Mutating a minibinder against Vibrio vulnificus GroES 2

The target is co-chaperonin GroES 2 from Vibrio vulnificus.

Target sequence: MNIRPLNDKLIVERQEVENKSEGGIVLTSQSVKKSNRGKVIAAGLGKRLENGERASMEVKVGDVVIFNDGYGVKTEKMDGKEYLILSESDVLAIVE

Starting binder sequence: GRARIRFSANPGSSVFARALEAADNLDEEDREALLRALARNRRSSRERRIVRRHFRRYRRRGGTPEAFAEALLDVRRELRQ

Computed backbone of the complex, before any changes:
Amino acid sequence: MNIRPLNDKLIVERQEVENKSEGGIVLTSQSVKKSNRGKVIAAGLGKRLENGERASMEVKVGDVVIFNDGYGVKTEKMDGKEYLILSESDVLAIVE
Amino acid sequence: GRARIRFSANPGSSVFARALEAADNLDEEDREALLRALARNRRSSRERRIVRRHFRRYRRRGGTPEAFAEALLDVRRELRQ
């Protein structure tokens, strides 16, 4: 299934934190940490401008991004993976 | 791998607010990557020196989320000058 977000939206697969135990079970009272890095799996064509054209997207499919996981960020779990729906403005940096 | 700031980091923009909001959730590697990228994002050598000075202070303070937030606030204040 191919999904292309509208406007400046991105679908990002959150990276897992390496400190999980084998089997994915948390071994201590500490919560499993969530990474603020993710891989972009889908990207919109860009925001519409007043003249009908689209602003170019700087973030591309395949990029690894550092993002702001603020309140209101929508997440979906599919097939055991966490996907976030972000605006490009939620991206703080692209890891090169 | 180095990181590149995606958006404008002008002192009045929401980028500082978004980074401050993320401070407690970022690990040390990400905090360092963002501060380095912020320095590279500056147009002037004066602004770049300001960011780098506060990055050094951040590291001397242990690279904690609290020190990161202080560094961002100090950078924002000085860039507005």

All structures and binding changes described here are computational predictions, and none has been confirmed by measurement.

Is the binder mutation G1S positive, negative or null for affinity? Null, most likely. Glycine at the binder's tip only grazes target E96, and serine does little more, brushing target V95 as well. Elsewhere, binder L26 comes to rest against target L92, while binder R6 loses its backbone hydrogen bond to that residue. The starting design remains the template, meaning the best design so far, from which the next candidate is made.

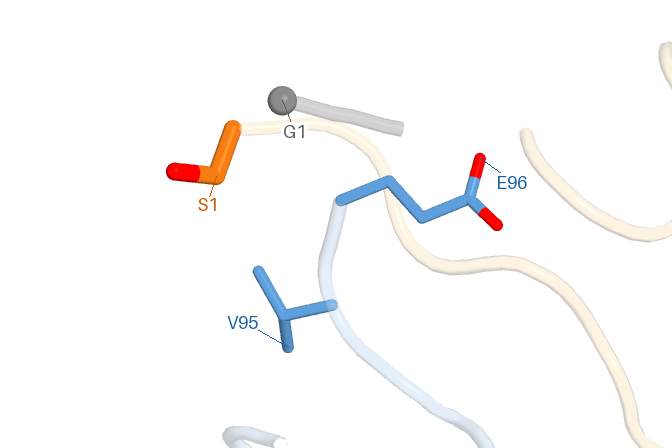
G1S beside target V95 and E96, with the old side chain in gray, the new one in orange and target residues in blue. Each close-up shows one of several predicted models, with close polar atoms joined by dashes; the text counts only contacts that most of the models share.

How does N25S alter the way the binder recognises the target? Predicted recognition is essentially unchanged. N25, in the binder's first helix, lies lightly against target N36 and D69. The shorter serine is still polar and forms a hydrogen bond to N36, but such a bond may simply replace one to water, for little net gain. The template keeps N25.

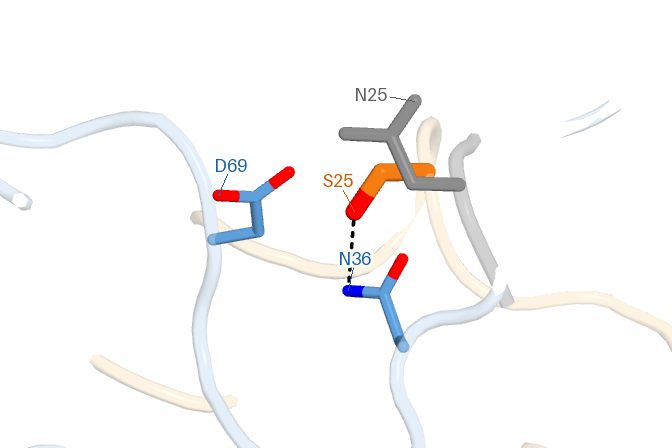
N25S with target N36 and D69.

True or false: E21Y would cost the binder some of its binding. True, binding is predicted to weaken. E21, also in the first helix, makes only marginal contact with target N68. The tyrosine candidate cannot be placed reliably on the target, so there are no new contacts to explain the loss. A bulky aromatic ring may suit this spot less well than a flexible acid does. The mutation is dropped.

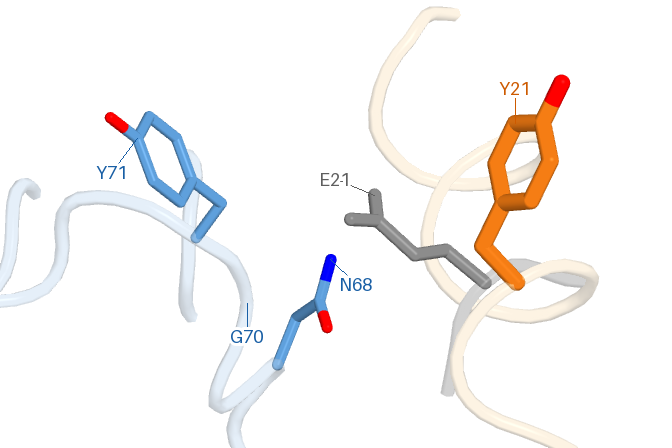
E21Y with target N68, G70 and Y71.

Does I5L+L34I give the binder better affinity than the template has? Yes, predicted affinity is better. Position 5, in the binder's N-terminal loop, skims target E58, L92 and A93 with either side chain. Position 34, in the second helix, sits against target L92 before and after. Binder R18 even loses a hydrogen bond to the backbone of target S89, so the contacts do not explain the gain. Both mutations move a branch point while preserving size and hydrophobicity, which may refine the fit, but neither can be credited alone. This candidate becomes the template.

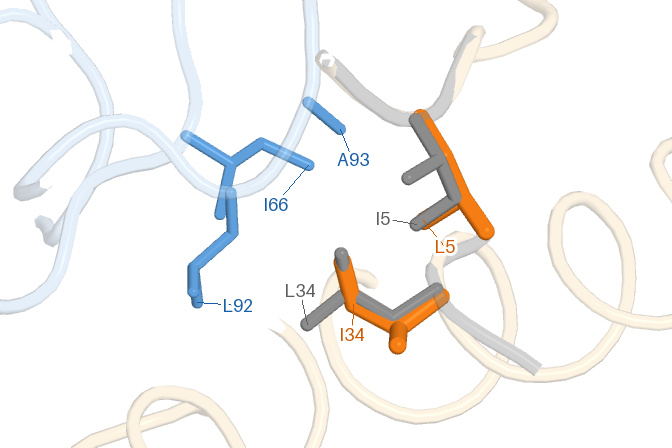
I5L+L34I with target I66, L92 and A93.

Plainly put, does R6G+D30N help or harm binding? It harms binding, according to the prediction. In the template, loop residue R6 lies across target E58, E88 and V91, forms a salt bridge with E88, and hydrogen bonds to the backbones of target E88 and L92. Glycine leaves only faint contacts with target E58, L92 and A93. In the binder's second helix, D30N preserves packing against target I66 but trades a salt bridge with target R37 for a hydrogen bond. Binder R4 gains packing against target I94, evidently too little to compensate. Either mutation could be responsible, since each removes a charge pair, and neither is kept.

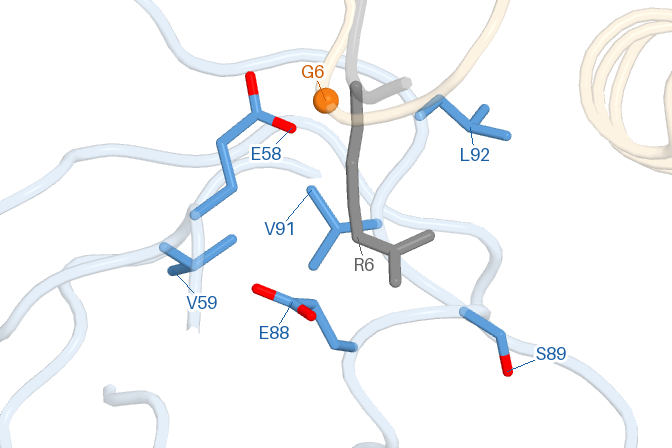
R6G with target E58, E88, V91 and L92.

Where does the S8P candidate land relative to the template? Above it in predicted binding. Binder S8 has no consistent partner on the target, and proline only brushes target E58, V91, L92 and A93. The larger change is that the binder shifts its pose. Binder R4 takes over from binder R2 the backbone hydrogen bond with target E96, giving up its own packing against E96 and its backbone bond with target I94. Binder L5 now nestles against target I66 and A93. Proline restricts the backbone, so it may favor a loop shape that seats this leucine on a hydrophobic surface. S8P joins the template.

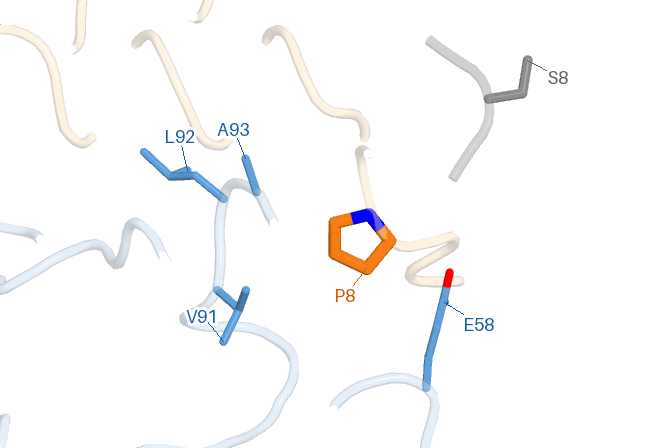
S8P with target E58, V91, L92 and A93, the earlier binder overlaid on the new pose.

Should D30V+I34L be rated positive, negative or null for affinity? Negative, most likely, and by a large predicted margin. Valine at binder position 30 still leans on target I66 but cannot replace the aspartate's salt bridge with target R37. Position 34 exchanges a slight contact with target L92 for one with target A93, and binder A22 loses its packing against target N68. The missing charge pair is a plausible cause, but the candidate also reverses half of an earlier favorable pair of mutations, so the effects cannot be separated. The template keeps D30 and I34.

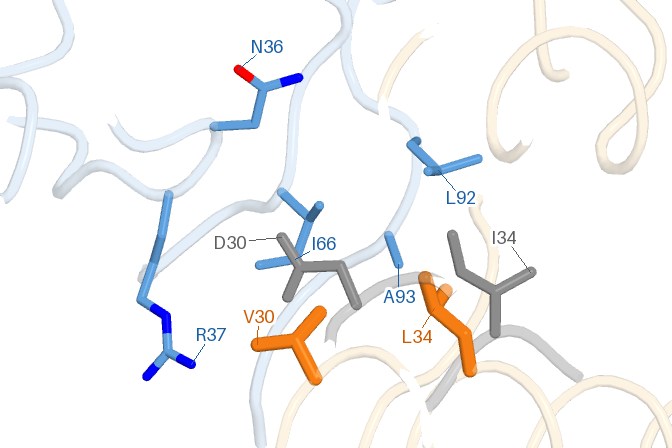
D30V+I34L with target R37, I66, L92 and A93.

What does A3E do to recognition of the target? Recognition is predicted to improve. Alanine at this binder loop position just reaches target V95, whereas the longer, negatively charged glutamate forms a salt bridge with target R37. Binder P8 also settles against target I94. R37 already pairs with binder D30 in the template, and the result suggests that this basic site has room for another acidic partner. A3E is carried forward.

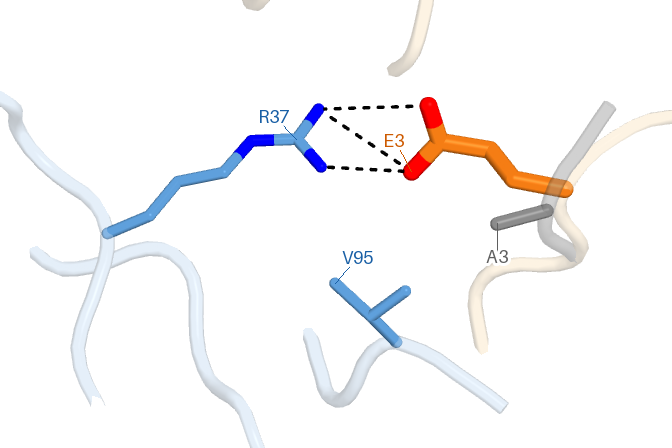
A3E with target R37 and V95.

True or false: A9S would weaken the binder's hold on the target. False; binding is expected to be retained. The backbone of binder A9 hydrogen bonds to target E58. Serine preserves that bond and adds another to E58 through its hydroxyl, but the cost of taking water away from both groups may cancel the benefit. The template keeps A9.

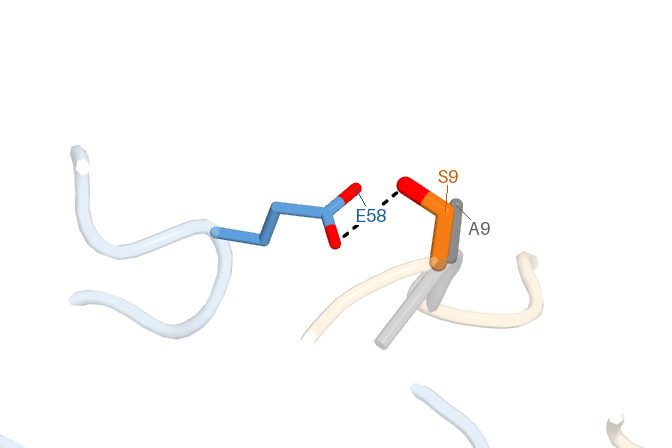
A9S with target E58.

Does R4T give better affinity than the template has? No, the computed affinity is about equal. In the current pose, binder R4 holds target E96 through a hydrogen bond between their backbones, and threonine makes the same bond. A main-chain contact need not depend on the side chain, which probably explains why arginine's length and charge are dispensable here. The template is unchanged.

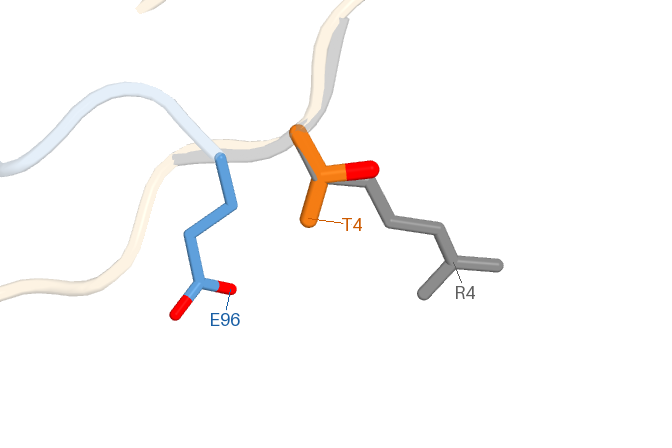
R4T with target E96.

Does P8R help or harm the binder? It harms predicted binding. Binder P8 rests against target I94. Arginine gives that up to lie along target E58, E88 and V91, hydrogen bonding to the backbones of E88 and V91 and pairing its own backbone with that of target L92. The new contacts look richer and do not by themselves explain the loss. Proline's rigidity, its fit against I94, or both may be worth more than anything the flexible arginine adds. P8 stays.

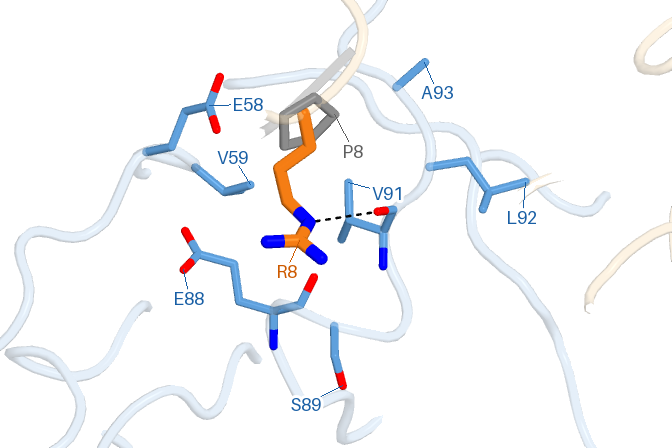
P8R with target E58, E88, V91 and L92.

Where does E28R place the binder relative to the template? On par with it in the prediction. Position 28 is in the binder's second helix, and neither glutamate nor arginine makes a lasting contact with the target, which is presumably why a full charge reversal is tolerated. Binder P8 loses its packing against target I94 at no evident cost, hinting that proline's value lies more in shaping the loop. The mutation is not adopted.

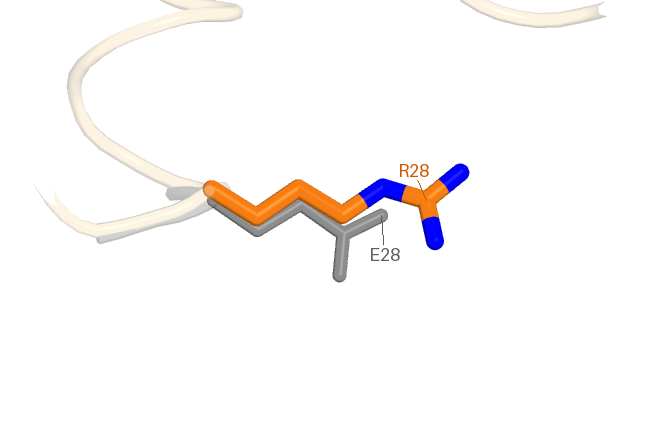
E28R, with no target residue near enough to be shown.

Is P8F positive, negative or null for affinity? Negative, on the modelled evidence. Phenylalanine leaves proline's contact with target I94 and lies against target E58 and E88, whose acidic groups are poor company for a nonpolar ring. Since serine and arginine also fall short of proline, the loss of backbone restraint is the more general explanation to suspect. The template keeps P8.

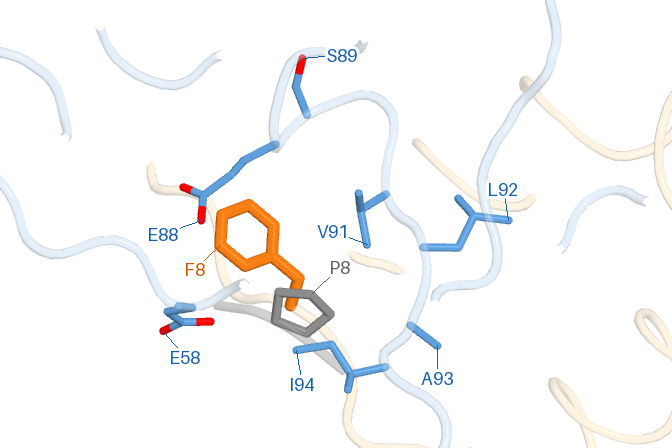
P8F with target E58, E88 and I94.

How does L5M change the binder's recognition of the target? Modelled recognition worsens. Binder L5 fits against the hydrophobic patch formed by target I66, A93 and V95. Methionine touches the same residues, so the contacts alone do not account for the difference. Its unbranched, more flexible chain may fill the space less snugly or cost more to hold still. L5 is retained.

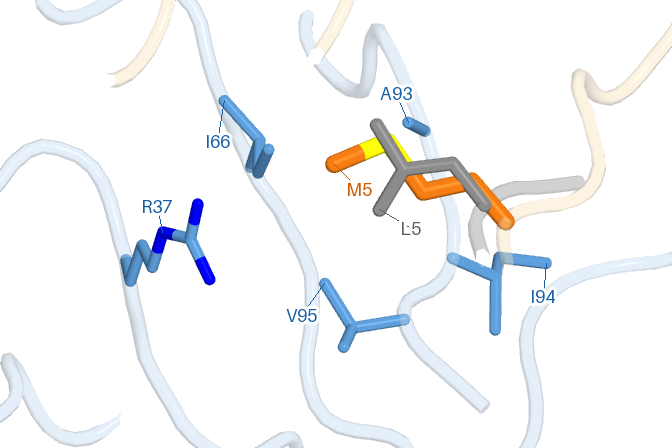
L5M with target I66, A93 and V95.

True or false: F16A+A19L would cost the binder some binding. False; predicted binding holds steady. Both positions are in the binder's first helix. Position 16 has no stable contact with the target as either phenylalanine or alanine. At position 19, the larger leucine turns a glancing contact with target L92 into real packing, while binder P8 loses its packing against target I94. These changes may offset each other or may each matter little. Neither mutation is carried forward.

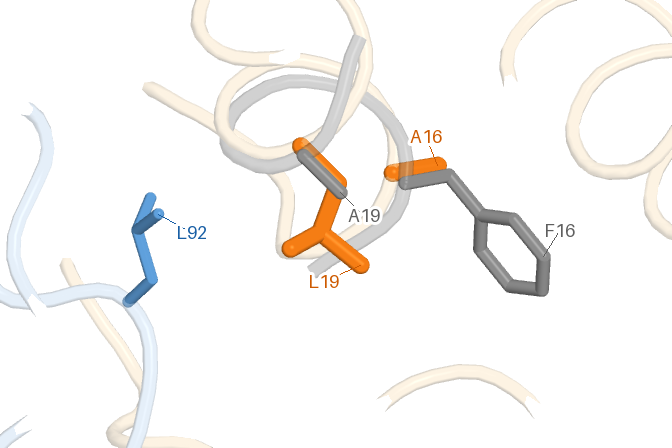
F16A+A19L with target L92.

Does P8K offer better affinity than the template? No, affinity is predicted to be poorer. Much like arginine, lysine at this binder loop position stretches along target E58, E88 and V91 and gives up target I94. A positive charge near acidic residues looks attractive, yet no salt bridge appears. The result again fits the idea that this position benefits from proline's constrained backbone, and the template stays as it is.

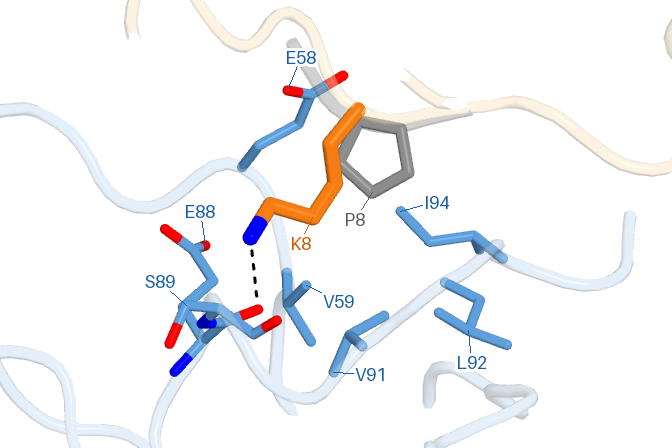
P8K with target E58, E88, V91 and I94.

In plain terms, does L5Q help or harm binding? It is predicted to harm binding severely. Glutamine is close to leucine in size but polar, and it leaves the patch of target I66, A93 and V95, only grazing target I94 and E96. Other packing goes too: binder F7 against target A93, binder P8 against target I94, and binder A22 against target L92. Binder R18 gains packing and a hydrogen bond at target S89, and binder E29 forms a salt bridge with target R37, but these do not make up the loss. L5 appears to anchor the surrounding interface, and it is kept.

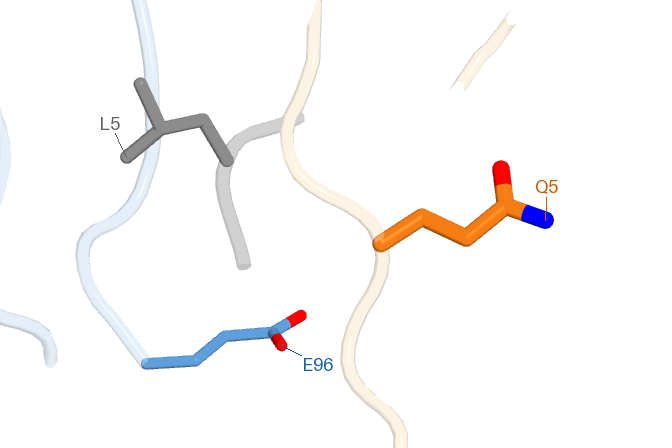
L5Q with target E96, the earlier binder overlaid on the new pose.

Where does the R6E candidate fall relative to the template? Far below it in predicted binding. In the template, binder R6 forms salt bridges with target E58 and E96, lies against E96, and pairs its backbone with that of target I94. The glutamate candidate has no dependable pose, so its contacts cannot be read. The likely cause is that a negative charge between these acidic residues turns attraction into repulsion. The template keeps R6.

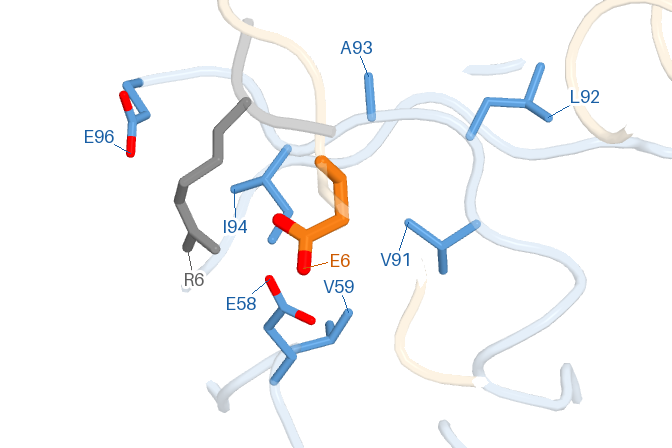
R6E with target E58, I94 and E96, the candidate overlaid on the template's pose.

The best design overall carries A3E+I5L+S8P+L34I. It is predicted to bind far better than the starting design, and its interface is modelled with confidence.

Final binder sequence: GRERLRFPANPGSSVFARALEAADNLDEEDREAILRALARNRRSSRERRIVRRHFRRYRRRGGTPEAFAEALLDVRRELRQ

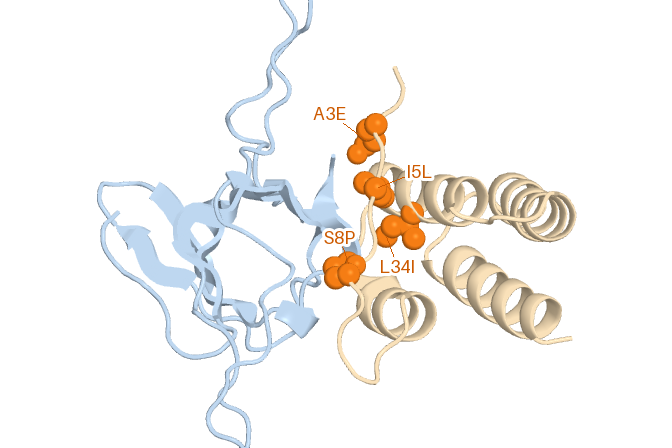
The whole final complex, with the target in pale blue, the binder in pale orange and the side chains of A3E+I5L+S8P+L34I as orange spheres.

Against this target, the predictions favor a binder whose N-terminal loop runs along the target's C-terminal strand and tail, with backbone hydrogen bonds from binder positions 4 and 6 to target E96 and I94. Within that loop they favor an acid at position 3 for target R37, leucine at position 5 for target I66, A93 and V95, arginine at position 6 for target E58 and E96, and proline at position 8, probably to set the loop's shape. Beyond the loop, binder A22 and L26 cover target L92, and binder D30 pairs with target R37. Aspartate at position 30 and isoleucine at position 34 are reasonable to keep, although neither was varied alone.

The predictions disfavor a polar or more flexible side chain at binder position 5, an acid at position 6, a long or aromatic replacement for proline at position 8, and tyrosine at position 21. The mutations tried at binder positions 1, 4, 9, 16, 19, 25 and 28 make little difference, even where they add a hydrogen bond or some packing. Predicted binding fares best when the hydrophobic anchor is seated, the charges around it complement the target's, and the loop that carries them is restrained.